# Designing a minibinder against a DUF302 domain-containing protein

Target sequence: MSYYFTKTIEANFEDAIEKVTQALKSEGFGVLTEIDVKETLKKKLDVDFKKYKILGACNPPYAYKALQAEDKIGTMLPCNVIVIEQEENKIEVAAVDPVASMQAIKNESLSPIAGEIQAKLRKVIDSL

Starting binder sequence: MKKYVMEVYVMKDEDDEDGVFFSIMVSEKEDPTKSVAMFGFLFSKDDREVLAFPLNSEDEELFEKLKEYAEKIALKIYEELQ

Modelled complex:
């Protein structure tokens, strides 16, 4: 059992970011935050790293319902989707599995919300 | 003047027979990965929750106009689904 859904696509890195952003939007997710890991490691540590971006994706109505059910769920929000250049023109996209990541939370009100988000993130990855 | 795209996503609330969820994203037409604003609406018979996120823009006047338009669109769709 994995804590993420993943797919490797044949694209350049910038086109993959655009594809993922559009796929997320089709399931109601906007990108709230992003971290360019390669750029950050170069600036802060002067280290060369592969192209790697972290996208913080939010579906606002579902995020709101989750926060109402469990106000500390914010420690696990937004849902992260990562984009990694594994080789030239081989881009791996992975999205968190919220059912797996929330196993430590003992709150039955979250189970249906987590399941809905899981289904949506699986569709995002499968559509790439 | 920059061109914007507003994308409206309508979802049924699985826990409320009368409930409808909206995700509305606004981006620049020239760069769809740059979100300008994002809105969430949770509408039902007894509830009208509005969530609004200014993102990659400091234009407060544009943001307020977009919020007003997004809410009107969401409300109109909600009424048609009743």
């Amino acid at each position: 059992m994995s804590y993420y859904f993943t797919k490797t696509i044949e694209a350049n890195f910038e086109d993959a970011i655009e594809k993922v952003t559009q796929a997320l939007k089709s399931e109601g997710f906007g990108v709230l935050t992003e971290i360019d890991v390669k750029e950050t490691l170069k600036k802060k540590l002067d280290v060369d790293f592969k192209k790697y971006k972290i996208l913080g994706a939010c579906n606002p109505p579902y995020a709101y319902k989750a926060l109402q059910a469990e106000d500390k769920i914010g420690t696990m929000l937004p849902c992260n989707v990562i984009v990694i250049e594994q080789e030239e023109n081989k881009i791996e996209v992975a999205a968190v599995d919220p059912v797996a990541s929330m196993q430590a939370i003992k709150n039955e009100s979250l189970s249906p919300i987590a399941g809905e988000i899981q289904a949506k993130l699986r569709k995002v990855i499968d559509s790439l | 003047m920059k061109k914007y795209v507003m994308e409206v996503y309508v979802m049924k609330d699985e826990d409320d027979e009368d409930g409808v969820f909206f995700s509305i994203m606004v981006s620049e037409k020239e760069d769809p990965t740059k979100s300008v604003a994002m809105f969430g609406f949770l509408f039902s018979k007894d509830d009208r929750e509005v969530l609004a996120f200014p993102l990659n823009s400091e234009d407060e006047e544009l943001f307020e106009k977009l919020k007003e338009y997004a809410e009107k669109i969401a409300l109109k769709i909600y009424e048609e689904l009743q």

All structures and binding outcomes here were computed, and none was measured experimentally.

## Round 1: Y9->V

The binder's Y9, on strand 1, lay against target K25, S26 and G28. The valine variant was predicted to bind more strongly than the starting design and became the working design. V9 touched only G28, while binder M11 and M25 picked up target N59 and G30. The smaller side chain probably let the sheet settle closer.

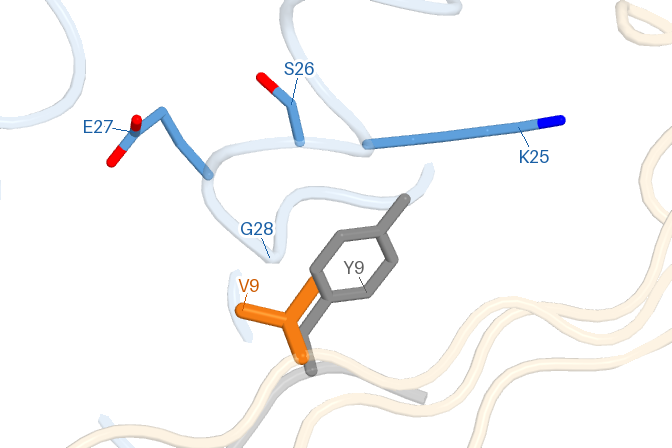
Y9->V beside target K25, S26 and G28, with the old side chain gray, the new one orange and target residues blue. In every panel, a dashed line is a polar contact in that particular model; the description keeps to bonds found in a majority of the models.

## Round 2: F21->I + S35->K

Binder F21, on strand 2, packed against target P61, Y62 and K65, while loop residue S35 grazed target V31. Modelling placed the pair far below the working design. No reliable binding arrangement emerged. Losing the broad aromatic face may have been responsible, but neither swap was tried alone.

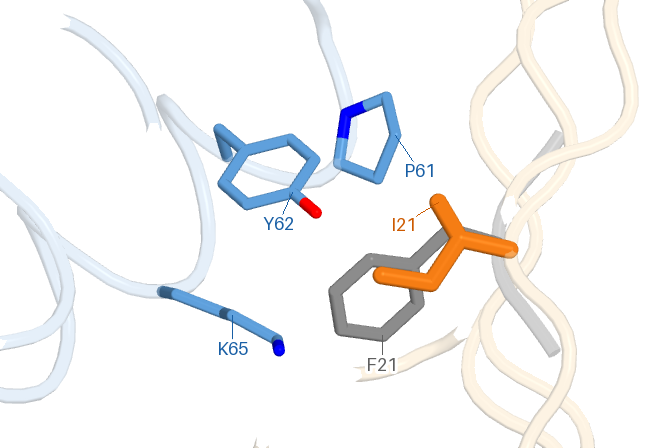
F21->I with target P61, Y62 and K65.

## Round 3: V9->Y + M11->Q

On binder strand 1, V9 touched target G28 and M11 touched target N59. This variant was predicted to perform worse than the working design. Q11 hydrogen-bonded to target Y62 and K120, but binder M25 lost target G30. Restoring the tyrosine undid round 1, so the glutamine was not necessarily at fault.

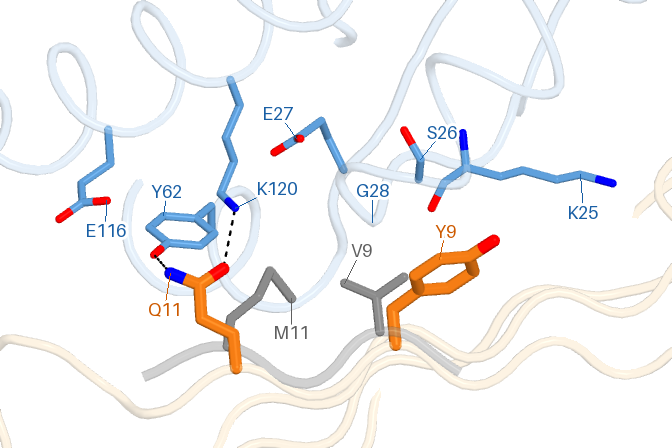
V9->Y + M11->Q with target S26, G28, Y62 and K120.

## Round 4: M25->Y + E49->D

Binder M25, on strand 2, covered target K25, G28 and G30, and E49, on strand 4, hydrogen-bonded to target Y64. Together the swaps made for a worse predicted binder. Y25 lost G28, and the shorter D49 touched Y64 without the hydrogen bond. Either change could have mattered.

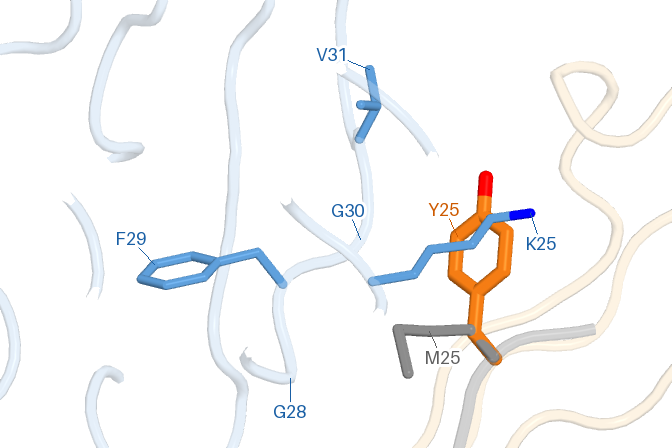
M25->Y with target K25, G28 and G30.

## Round 5: S23->N

Binder S23, on strand 2, hydrogen-bonded to the backbone of target G28. The asparagine variant was a weaker binder than the working design in the prediction. N23 kept that bond and also reached target P60, so lost contacts were no explanation. Perhaps the larger amide fitted poorly so near the target backbone.

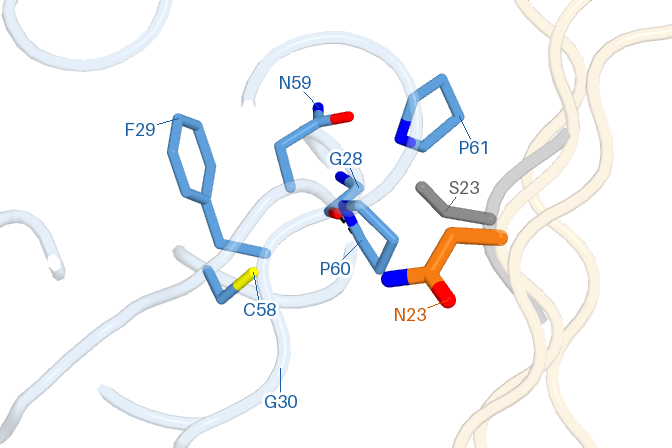
S23->N with target G28 and P60.

## Round 6: D13->E

The binder's loop residue D13 formed a salt bridge with target K65. The calculation ranked glutamate below the working design. E13 lost the bridge and only brushed target Y62, suggesting that the extra methylene misplaced an otherwise suitable charge.

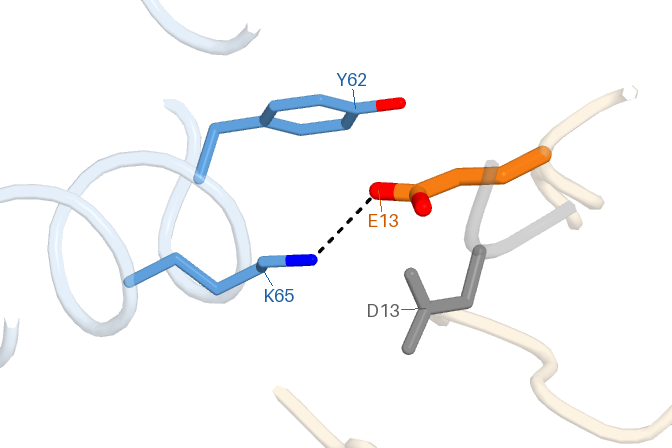
D13->E with target Y62 and K65.

## Round 7: V9->K

Binder V9 rested on target G28. With lysine there, predicted performance fell far short of the working design. The model found no convincing placement for the binder. A long, positive side chain near target K25 plausibly suited this close approach much less than valine did.

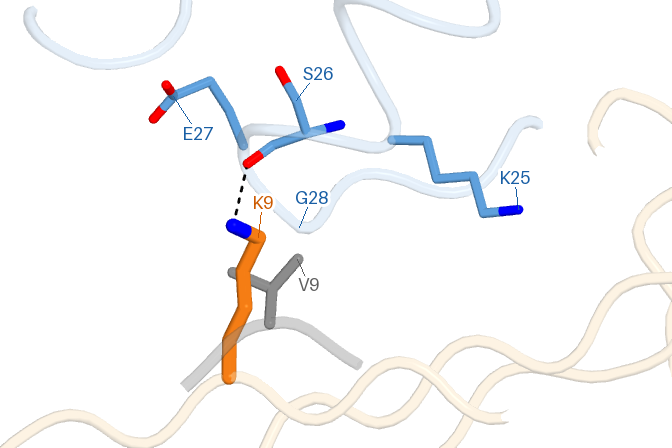
V9->K with target K25, S26 and G28.

## Round 8: E14->K + E49->V

Binder loop residue E14 sat near the like-charged target E116, and E49 hydrogen-bonded to target Y64. The pair made for a better predicted binder and became the working design.

K14 formed a salt bridge with E116, and V49 packed against Y64 without a hydrogen bond. Elsewhere, binder K34 paired with target E34, while binder T33 and F53 lost target T21 and L32. Turning repulsion into attraction was an appealing explanation, although the valine may have contributed too.

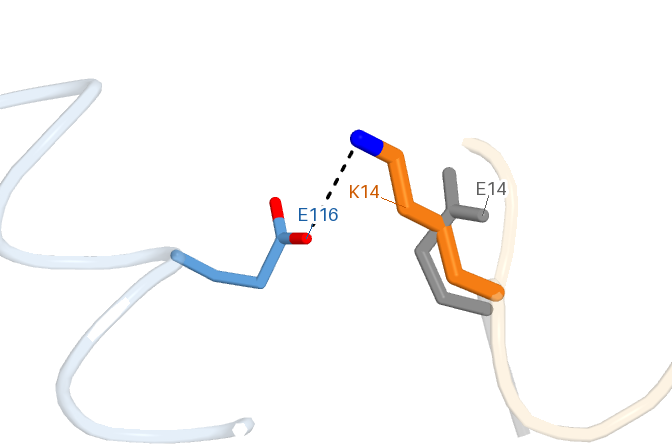
E14->K with target E116.

## Round 9: F39->Q

Binder F39, on strand 3, made only marginal contact with target P60. The glutamine variant was predicted to be a far weaker binder than the working design. It gave no trustworthy complex. With so little direct contact to lose, the phenylalanine probably mattered by supporting the binder's own fold.

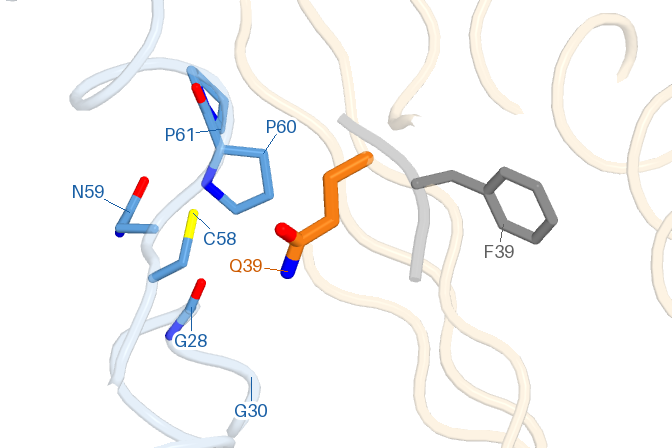
F39->Q, laid onto the earlier design's pose, near target P60 and P61.

## Round 10: M11->E + G40->A

Binder M11 touched target N59, and G40, on strand 3, skimmed target P60 and P61. Modelling put this variant below the working design.

E11 bonded to target Y62 and K120 but brought a negative charge near target E116. A40 packed against both prolines, while binder M38 and L42 lost target C58 and K65. Repulsion or a methyl wedging the surfaces apart could each have outweighed the gains.

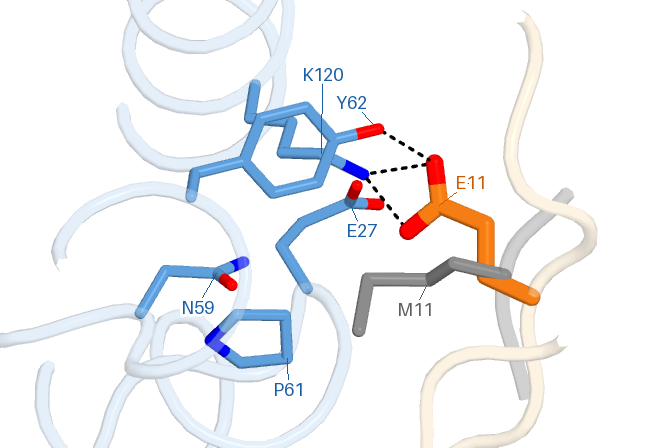
M11->E with target N59, Y62 and K120.

## Round 11: L51->F

Binder L51, on strand 4, packed against target P60 and Y64. Phenylalanine performed far worse than the working design in the model. It touched the same two residues, but contacts shifted elsewhere: binder K34 lost its salt bridge and binder L42 lost target K65, while others were gained. The ring was probably too bulky for the binder to seat as before.

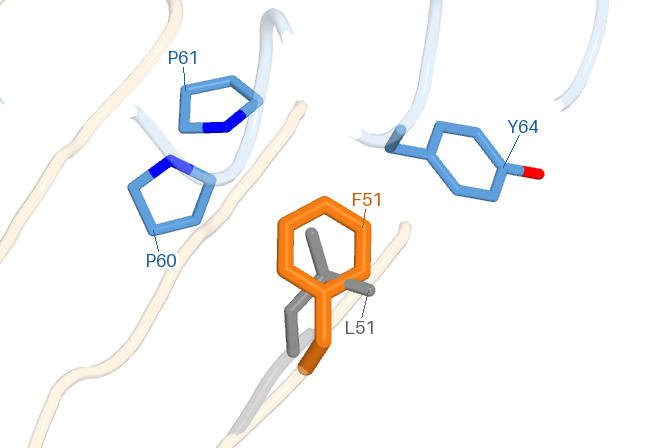
L51->F with target P60 and Y64.

## Round 12: P32->E

Binder loop residue P32 touched target E18, and its backbone hydrogen-bonded to target K25. Glutamate left predicted binding about unchanged, and the working design kept its proline. E32 gave up the E18 contact but retained the backbone bond, suggesting that the side chain mattered little here.

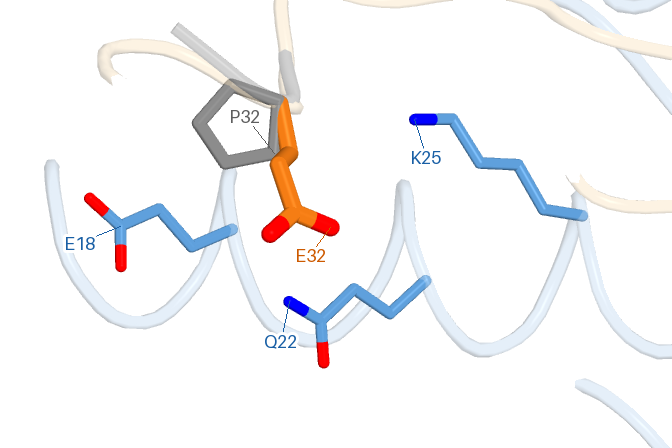
P32->E with target E18, Q22 and K25.

## Round 13: M38->F

Binder M38, on strand 3, lay across target G30, L32, C58 and P60. The phenylalanine variant was expected to bind far more weakly than the working design. F38 traded C58 for target F29, and binder S27 and P32 both lost their hydrogen bonds to target K25. The rigid ring seemingly disturbed a fit that flexible methionine allowed.

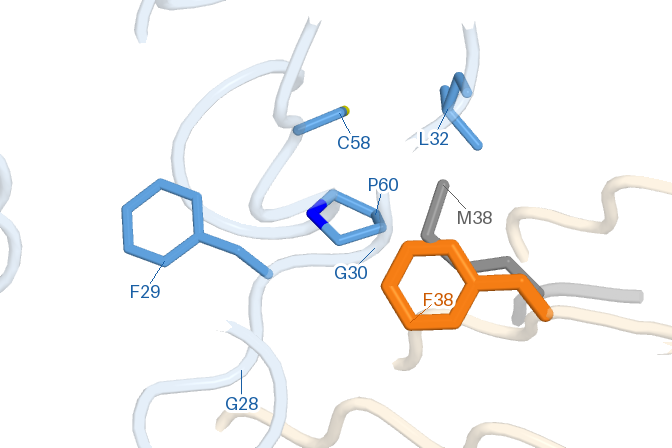
M38->F with target F29, G30, L32, C58 and P60.

## Round 14: F21->V + F39->I

Binder F21 covered target P61, Y62 and K65, whereas F39 scarcely reached target P60. The prediction placed this pair far below the working design. No dependable complex formed in the model. Both positions had now fared badly twice on losing their rings, although this round could not apportion the blame.

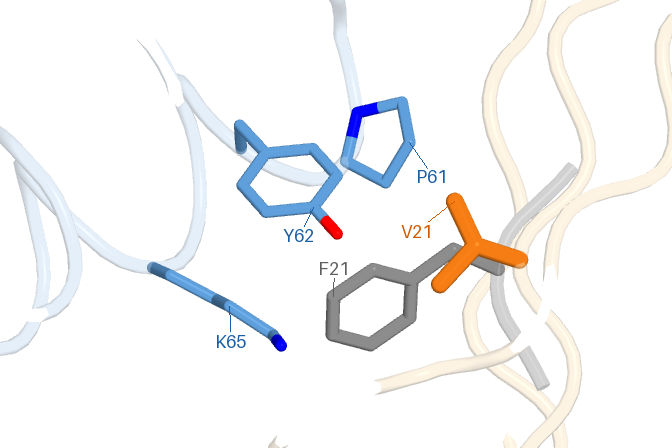
F21->V with target P61, Y62 and K65.

## Round 15: F39->W

Binder F39 sat at the edge of contact with target P60. Tryptophan was predicted to perform worse than the working design. W39 remained just as peripheral, binder S35 gained a hydrogen bond to the target V31 backbone, and binder K34 lost its salt bridge. A larger aromatic was tolerated better than glutamine, consistent with a structural role best filled by phenylalanine.

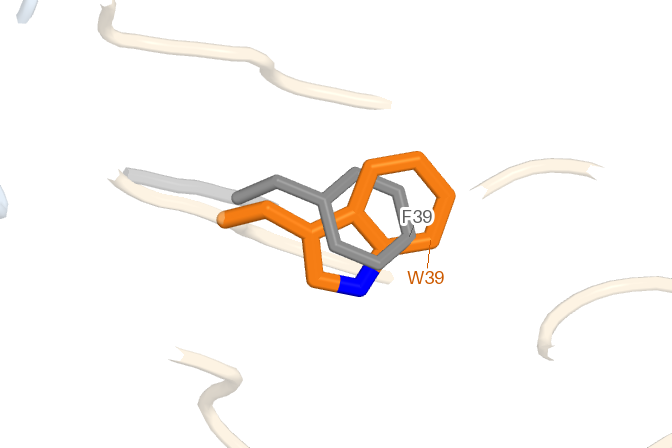
F39->W, with no target residue close enough to be drawn.

## Round 16: M25->I

Binder M25 now touched target K25, G28, F29 and G30. Isoleucine made for a better predicted binder and was carried into the working design. I25 kept all but G28, and binder M11 gained target Y62. The contacts explained little, but a compact, β-branched residue may have steadied the strand against this glycine-rich stretch.

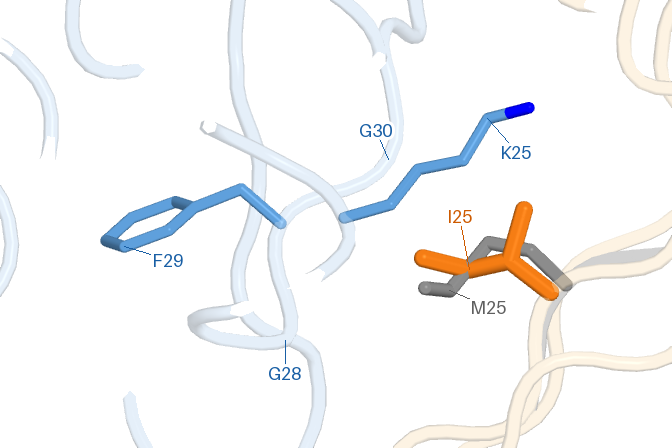
M25->I with target K25, G28, F29 and G30.

## Round 17: F22->I + L51->F

Binder F22, on strand 2, only grazed target P61, and L51 packed against target P60 and Y64. This variant was a far weaker predicted binder than the working design. I22 stayed marginal, and F51 lost P60. Since L51->F had been very costly alone, the effect of F22->I remained unknown.

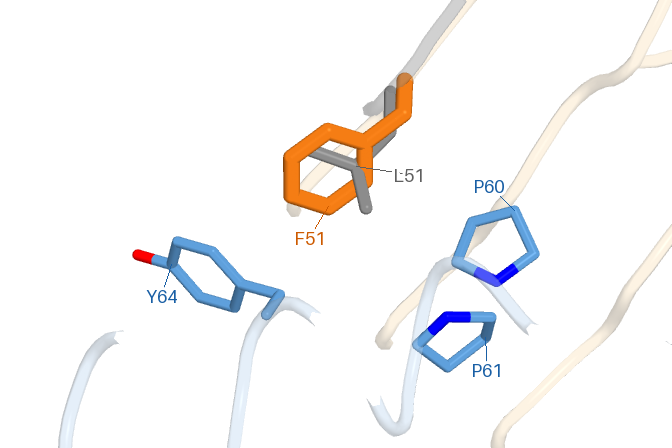
L51->F with target P60 and Y64.

## Round 18: P32->E + L51->F

Binder P32 contacted target E18 and K25, while L51 sat against target P60 and Y64. The calculation ranked the combination far below the working design. E32 gained a hydrogen bond to target Q22, but F51 lost Y64, and binder M11 and F53 lost target Y62 and P60. The earlier single swaps pointed to L51->F as the likely cause.

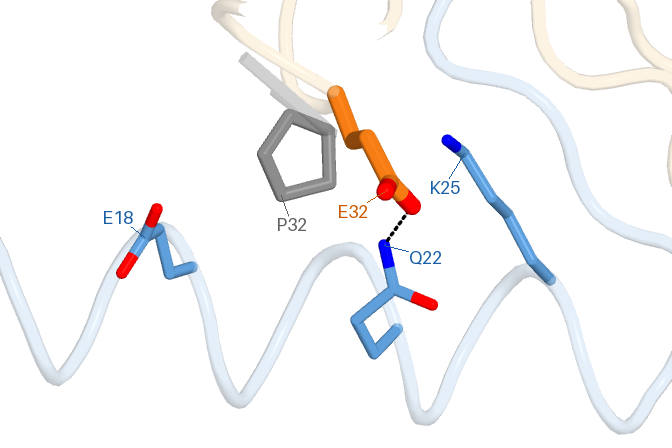
P32->E with target E18, Q22 and K25.

## The final design

The best design came from round 16 and carried Y9->V + E14->K + M25->I + E49->V. It was predicted to bind far better than the start, with a confidently modelled interface.

Final binder sequence: MKKYVMEVVVMKDKDDEDGVFFSIIVSEKEDPTKSVAMFGFLFSKDDRVVLAFPLNSEDEELFEKLKEYAEKIALKIYEELQ

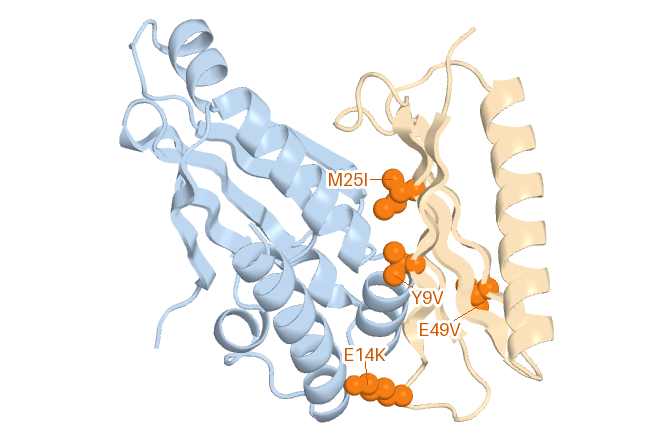
The final complex, with the target pale blue, the binder pale orange and side chains changed from the start as orange spheres.

## What this target wants

The predictions favored a sheet lying close against the target's K25 to L32 stretch and its P60 to K65 patch. Around target G28 and G30, they preferred compact binder residues: valine at 9, isoleucine at 25 and a hydrogen-bonding serine at 23. Around target P60 and Y64, they preferred methionine at binder position 38 and leucine at 51. Binder F21 appeared important over target P61 and Y62, although it was never changed alone, and F39 seemed to support the fold.

At the edges, the favored design held target K25 with binder E7, S27 and the backbone of residue 32. It also set binder K14 opposite target E116, a swap tested only together with V49. Aspartate was preferred to glutamate at binder position 13.

The predictions argued most strongly against phenylalanine at binder positions 38 and 51, lysine at 9 and glutamine at 39. Several variants gained hydrogen bonds and still ranked lower, so preserving the close fit seemed to matter more than adding contacts.